The target is a polymerase nucleotidyl transferase domain-containing protein from Sulfolobaceae, possibly a single domain of it: MSIIEVLEENKRLRDNYIKNLNFYLDRIKEVVKNIDPSTKIILFGSYIRGNFRPDSDIDVLIITNVSNEFDRLKIYHEVNKAIGNPNPFEIHVINEEEYVSWYSKFLDVYKEV

The starting design is an 88-residue minibinder: MTKEQARAAFALVRKELKVQLAGNIVEAGNDLRKMRAILRIYRRYSREVAKLSREFERTGDVEVYEDAEAFRMLDEAYNQAQAVVEAN

Modelled complex:
């Protein structure tokens, strides 16, 4: 399979994820809340701003109790396992302190899942 | 192949590498031998990706290359595992 054919197949897969967005967001929520029930999940970026392109990622912020890279990777791994890979989601796993710091500069448009 | 297609291809490879690396790190846990084996494998993949990137750069159509992020992830996980083992 050529690189161009791989990119075209990836585009078709991405379209399916976007078409079924709420289903996949529910699966992400189920996975992360099973690990930590206090987890918050936020959509942000170009998808929520309304300037989403077909090749744009869907930015998902997972705010949860993590204190080290291993815990972040575990959540990242479990999410991607549950929804499949490749997928159009860009998963960001952060703690509350990072969330507060990040939003101090970039708070504009977002949606809680 | 266009510059945008090359950029998309390297971004896709980069993401698949990160997802696979995360899974391998989680499964290895605090097993330093498994972590070292993972490091050797991803260093080999990194060299192959670098080789492909240089090929695209030579044609003047690529700005995308290099993902040291995979190595940082693995190094951080290895150091964390080592710290846990030494504390016990």
């Amino acid at each position: 399979m050529s690189i161009i054919e791989v990119l075209e197949e990836n585009k078709r897969l991405r379209d399916n994820y976007i078409k079924n967005l709420n289903f996949y967001l529910d699966r992400i929520k189920e996975v992360v809340k099973n690990i930590d029930p206090s987890t918050k999940i936020i959509l942000f970026g170009s998808y929520i701003r309304g300037n989403f392109r077909p090749d744009s990622d869907i930015d998902v912020l997972i705010i949860t109790n993590v204190s080290n890279e291993f815990d972040r990777l575990k959540i990242y791994h479990e999410v991607n396992k549950a929804i499949g890979n490749p997928n159009p989601f860009e998963i960001h796993v952060i703690n509350e302190e990072e969330y507060v710091s990040w939003y101090s500069k970039f708070l504009d448009v977002y949606k809680e899942v | 192949m266009t510059k945008e297609q090359a950029r998309a291809a390297f971004a896709l490879v980069r993401k698949e590498l990160k997802v696979q690396l995360a899974g391998n790190i989680v499964e290895a846990g605090n097993d330093l031998r498994k972590m070292r084996a993972i490091l050797r494998i991803y260093r080999r993949y990194s060299r192959e990706v670098a080789k492909l990137s240089r090929e695209f750069e030579r044609t003047g159509d690529v700005e995308v290359y290099e993902d040291a992020e995979a190595f940082r992830m693995l190094d951080e996980a290895y150091n964390q595992a080592q710290a846990v083992v030494e504390a016990n």

The site includes the target's N-terminal helix (I3, I4, V6, L7), a helix running through E69, F70, L73, K74, Y76 and H77, and the loop and strand around N85 to F89. Every structure and every effect on binding described here is predicted by computation, not measured.

What happens when the binder's first helix takes I25W and V26R?

Predicted affinity falls sharply. Originally, I25 rests against target F70 and L73, and V26 against target K74 and H77. The mutant cannot be placed reliably on the target. The larger side chains may not fit, but neither can be blamed alone.

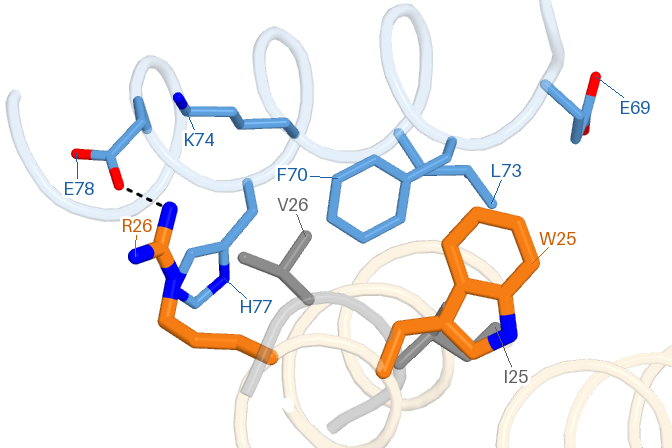
I25W and V26R are shown with old side chains in gray, new ones in orange, and target residues, including F70, L73, K74 and H77, in blue. In every panel, a dashed line is a polar contact in that particular model; the text goes by what most predictions agree on, which may be fewer bonds.

How does the starting design respond to A8E, I25L and F71Y?

The combination is expected to enhance affinity greatly, and this mutant becomes the current lead. Y71 reaches target I3 and V6, where phenylalanine made no lasting contact, and E8 lies more fully against target L7. L25 keeps target F70 but loses L73. Better coverage of the target's N-terminal helix may explain the gain, though no change is isolated.

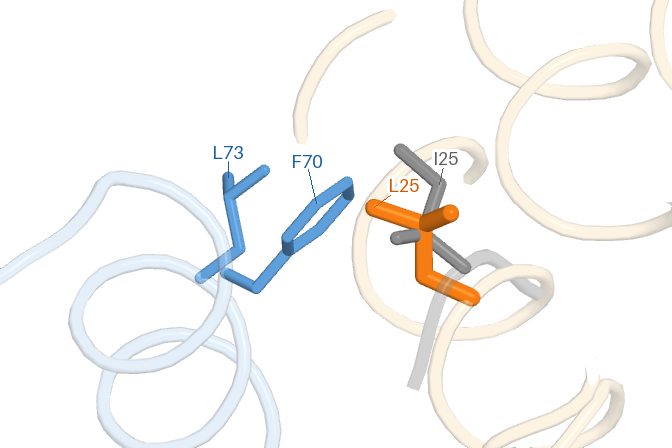
I25L is shown beside target F70 and L73.

What do V13I and V19Q do to the current lead?

They are predicted to be deleterious. Binder position 13 stays off the interface. Q19 keeps valine's contacts with target Y76 and N85 and hydrogen-bonds to N85, but binder E16 loses its own bond to that residue, so one bond may merely replace another.

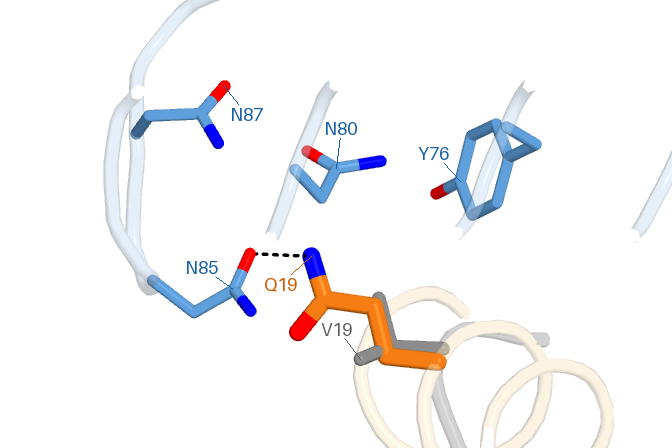
V19Q is shown with target Y76, N80, N85 and N87.

How does a mutant with A22Y, G23L and Y65L fare?

Its predicted affinity is far lower, and no dependable bound structure emerges. In the current lead, A22 nestles against target L73 and H77, G23 grazes H77, and Y65 meets target I3. Crowding at binder position 22 is plausible but unproven.

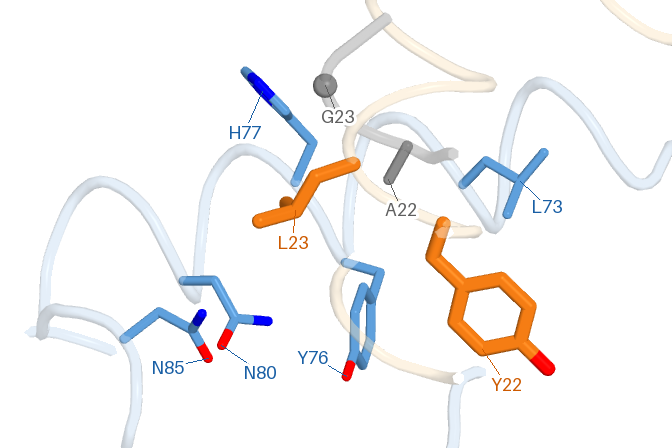
A22Y and G23L appear with target L73, Y76, H77, N80 and N85.

What follows from E4Y with V19F?

Predicted affinity falls. Y4 removes a negative charge near target D55, which should help, while F19 leaves target Y76 for H77 and N80, keeping N85. Valine may fit beside Y76 better than a large ring does.

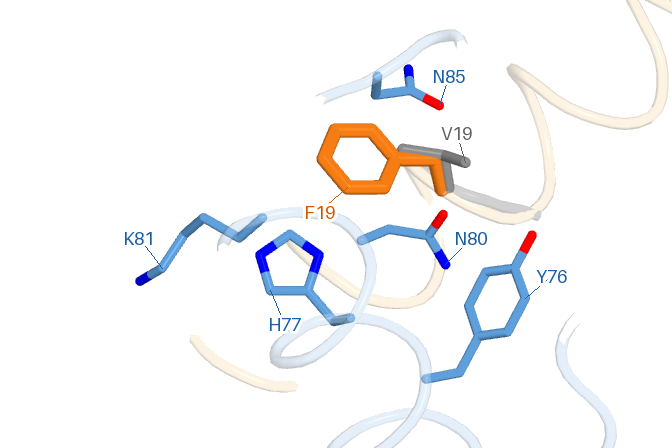
V19F is drawn with target Y76, H77, N80, K81 and N85.

What is the effect of Y65E alone?

It is expected to reduce affinity. The tyrosine, in a binder loop, lies against target I3, whereas glutamate makes no stable contact. A charged side chain is probably a poor partner for this nonpolar spot.

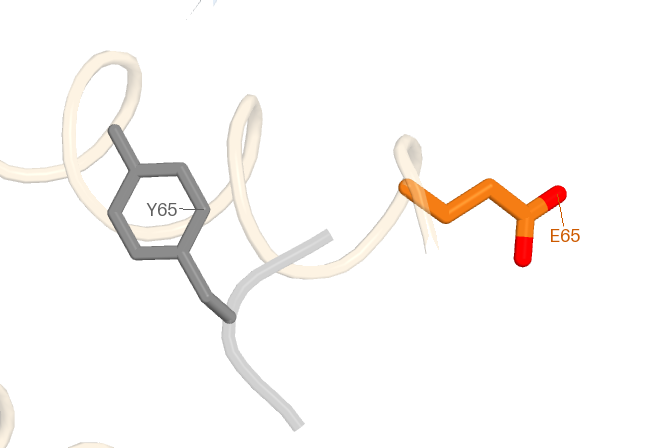
Y65E is shown with the old binder laid onto the new pose and no target residue close enough to draw.

How do E4K, Q5M and L21W act together?

Predicted affinity drops steeply. K4 forms a salt bridge with target D55, M5 meets target L7, and W21 keeps target L73. However, binder A22, L25 and Y71 lose target H77, F70 and I3, respectively. The bulky tryptophan may disturb the fit, at a cost the salt bridge cannot repay.

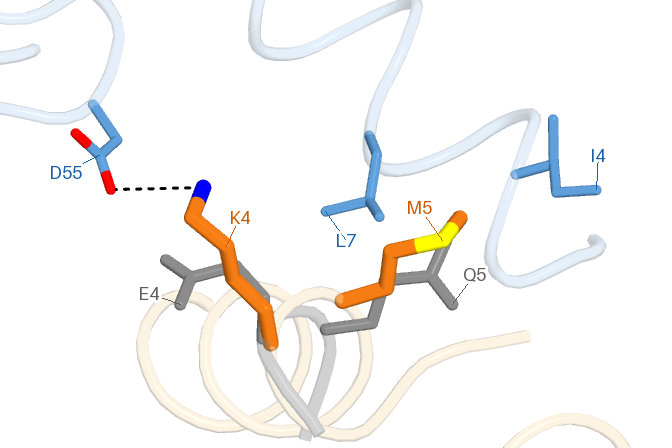
Q5M and E4K are shown with target I4, L7 and D55.

What comes of Q5W, G23L and Y71V?

This set is predicted to be deleterious. W5 and L23 make fuller contact with target I4 and L7 and with H77, respectively, but V71 touches target S2 in place of I3 and V6. Losing the ring's nonpolar contacts may outweigh the additions.

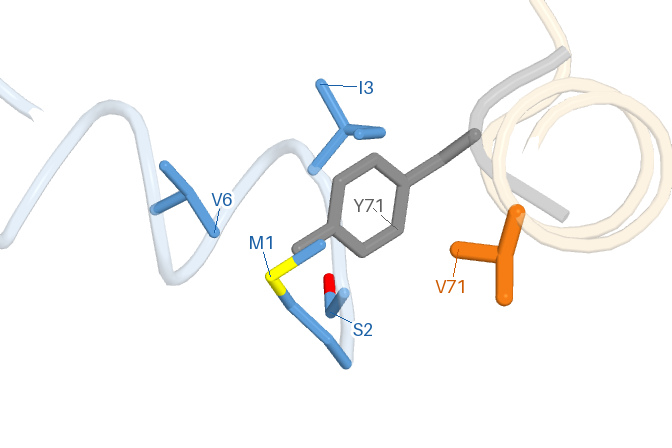
Y71V appears with target M1, S2, I3 and V6.

What does Y65F do on its own?

Predicted affinity rises, making this the current lead. The ring still meets target I3, and dropping the hydroxyl may suit that hydrophobic neighbour. A salt bridge also appears elsewhere, between binder R43 and target E69.

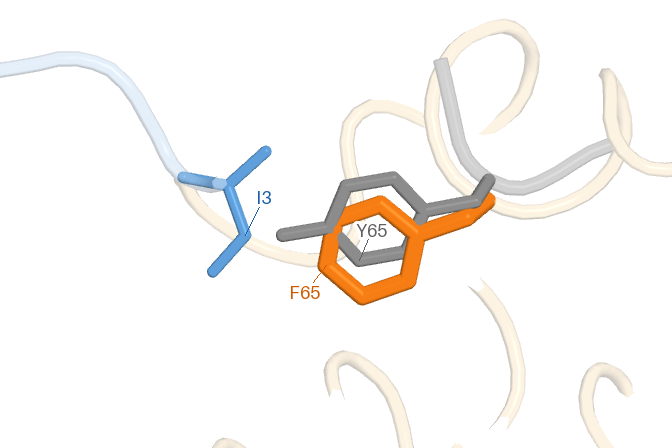
Y65F is shown beside target I3.

How does the current lead respond to Q5F and F65M?

The pair is expected to reduce affinity greatly. F5 adds target L7 to glutamine's contact with I4, but M65 loses target I3. As with Y65E, the result suggests that a ring at binder position 65 is worth keeping.

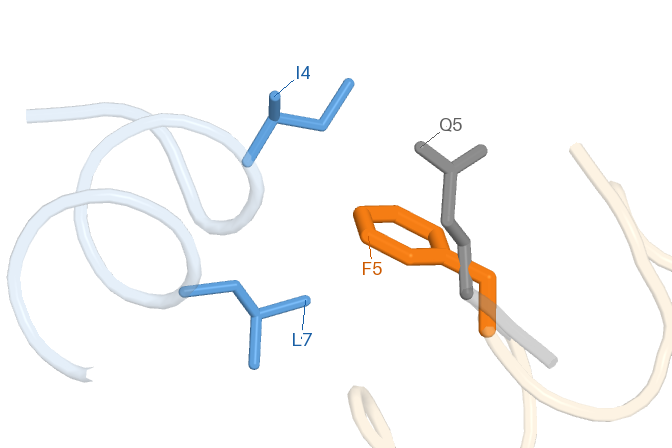
Q5F is drawn with target I4 and L7.

What happens with G23R and L25I?

They are predicted to be beneficial, and both enter the current lead. R23 lies along target H77, which glycine only brushed. The restored I25 keeps target F70 and trades L73 for K74, while binder L32 and R36 also reach F70. Fuller enclosure of that ring may help, though the two changes cannot be separated.

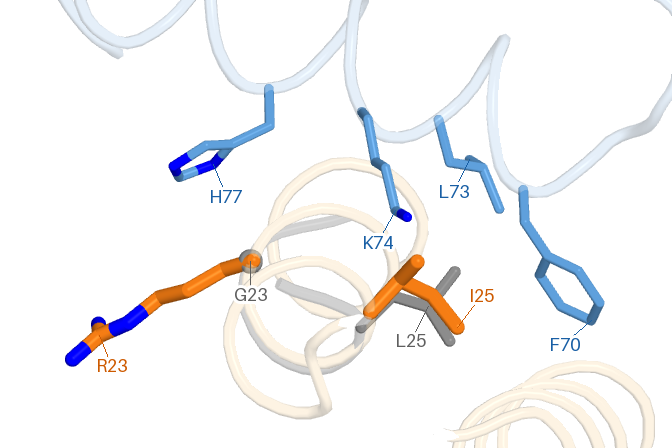
L25I and G23R are shown with target F70, L73, K74 and H77.

Where do R23Y, M35K and E66D leave the design?

Predicted affinity stays about the same, so the current lead stands. Y23 still meets target H77, K35 still meets target F70, and binder position 66 remains out of contact. Either arginine or tyrosine seems able to cover the histidine.

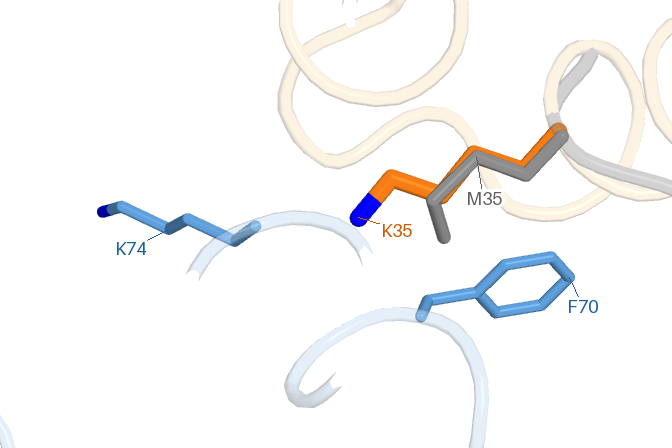
M35K appears with target F70 and K74.

What about M35K by itself?

It is predicted to be neutral. Lysine's long carbon chain probably stands in for methionine against target F70. Binder I25 and N30 lose their contacts with target K74 at no evident cost.

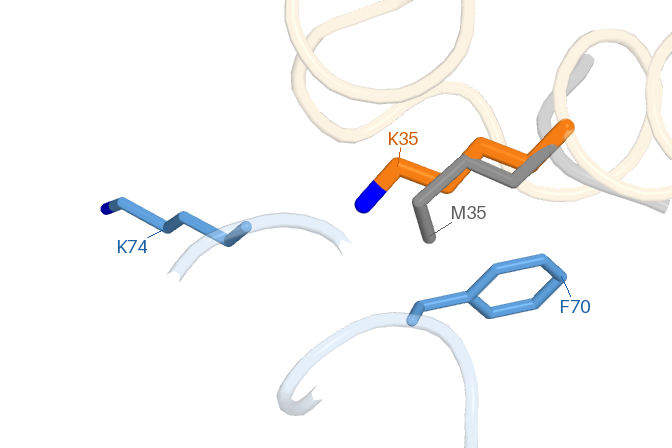
M35K is drawn beside target F70 and K74.

What is the result of A22W with D67W?

Predicted affinity falls sharply. W22 keeps target L73 but exchanges H77 for Y76 and N80, and binder E16 loses its bond to target N85. In the third helix, W67 touches target I3 and V6 but lacks aspartate's hydrogen bond to the I3 backbone. Both added bulk and lost bonds could contribute.

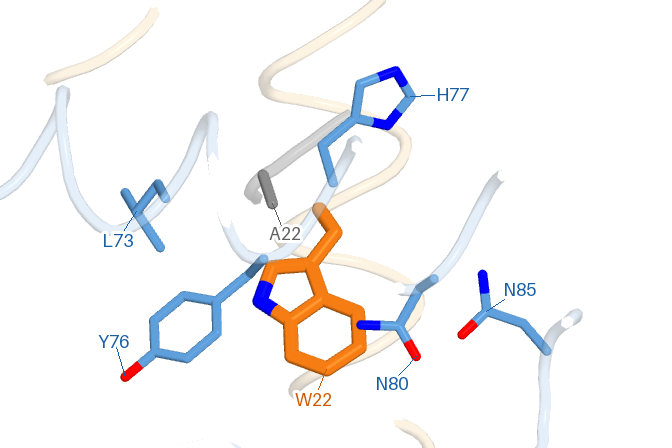
A22W is shown with target L73, Y76, H77, N80 and N85.

How do L21V, F65I and D67Q fare?

They are expected to reduce affinity. V21 and I65 retain target L73 and I3, respectively, but Q67 gives up target S2 and I3, including the backbone bond, and binder Y71 also loses I3. Short, negatively charged aspartate may be especially suited to the start of this target helix.

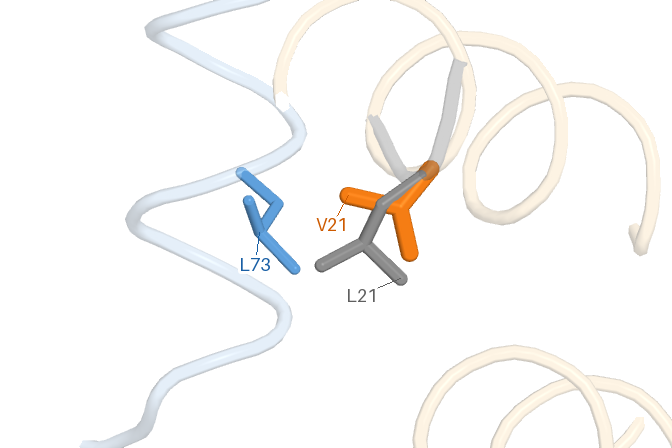
L21V appears beside target L73.

What do Q5D, I25P and R36Q bring?

The mutant's predicted affinity is much lower. D5 meets target I4 and L7, and Q36 keeps target F70, but P25 only skims F70 and loses K74. Proline lacks a backbone amide hydrogen and may also distort the binder's first helix.

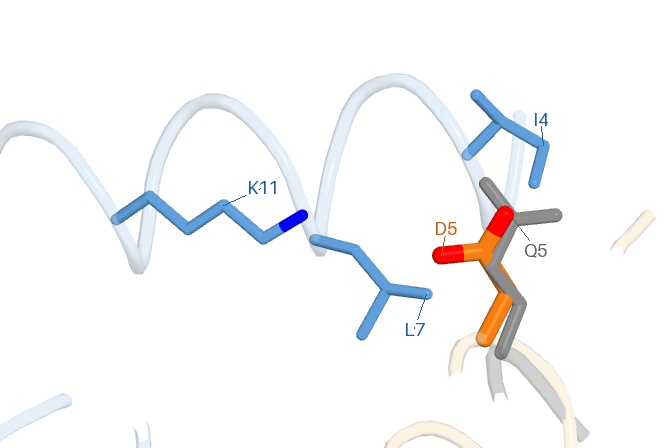
Q5D is shown with target I4, L7 and K11.

How does M35Q compare with the current lead?

Predicted affinity is essentially unchanged. Glutamine lies against target F70, as methionine and lysine do, suggesting that this second-helix position accepts various long, flexible side chains.

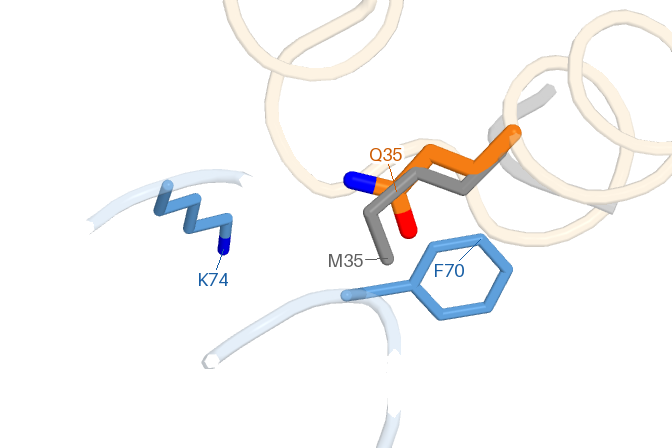
M35Q is drawn with target F70 and K74.

What happens when I25Y is paired with R43Q?

The pair is predicted to be strongly deleterious. Y25 keeps target F70 but shifts from K74 to L73, and binder L39 loses F70. Q43 no longer forms the salt bridge to target E69. Crowding, the lost charge pair or both may be responsible.

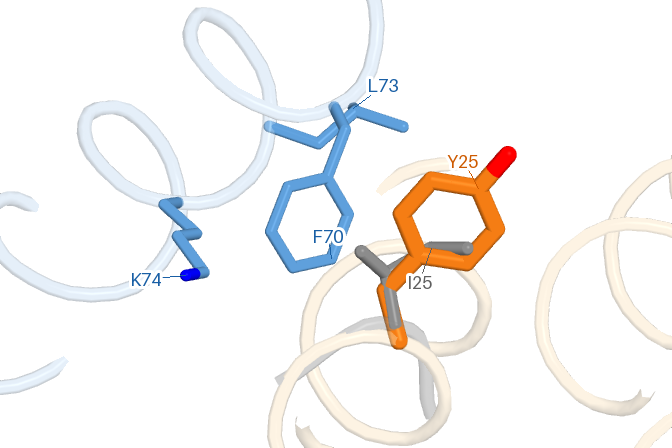
I25Y appears with target F70, L73 and K74.

What effect does S46K have?

It is predicted to be neutral. Neither side chain at this position in the binder's second helix makes lasting contact with the target, which probably explains the indifference.

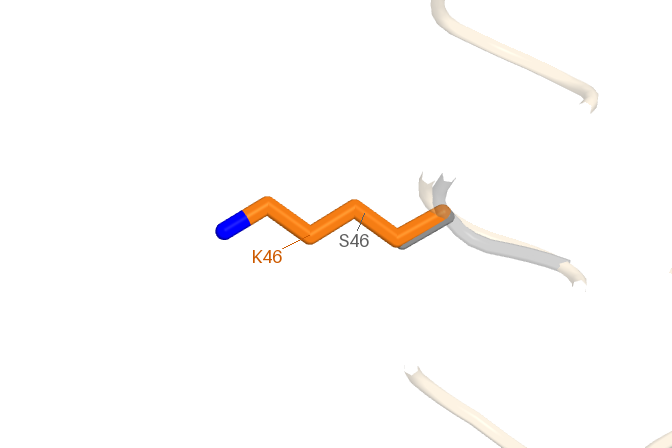
S46K is shown with no target residue near enough to draw.

The best design overall is the lead reached with G23R and L25I. It differs from the start by A8E, G23R, Y65F and F71Y, and its predicted affinity is far higher: MTKEQAREAFALVRKELKVQLARNIVEAGNDLRKMRAILRIYRRYSREVAKLSREFERTGDVEVFEDAEAYRMLDEAYNQAQAVVEAN

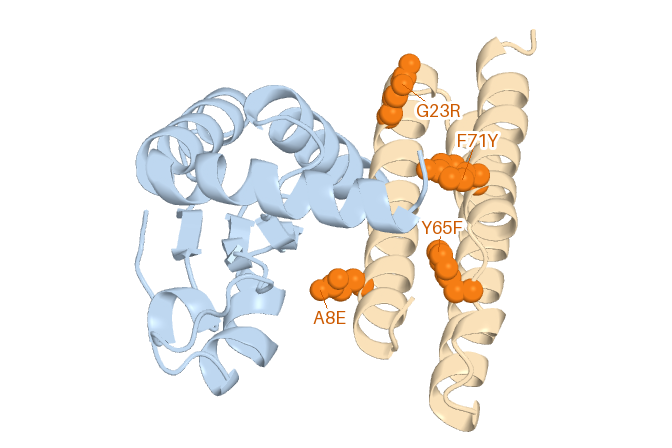
The final complex is shown with the target in pale blue, the binder in pale orange, and side chains that differ from the start as orange spheres.

The predictions favor a binder that covers two largely nonpolar patches. Around target I3, they favor phenylalanine at binder position 65, the preference best supported by single changes, along with Y71 and a backbone-bonding D67. Along the target helix from F70 to H77, they favor compact nonpolar side chains at binder V19, A22 and I25, with arginine or tyrosine at 23. The binder's second helix surrounds target F70 and tolerates methionine, lysine or glutamine at 35. Polar links complete the modelled interface: binder R43 to target E69, binder E16 to target N85, and binder K15 to the backbone of target N87 and F89.

The predictions disfavor large aromatics at binder positions 19, 21, 22 and 25, proline at 25, and giving up the rings at 65 and 71 or the charged groups at 43 and 67, although most of these cautions rest on mutants with several changes.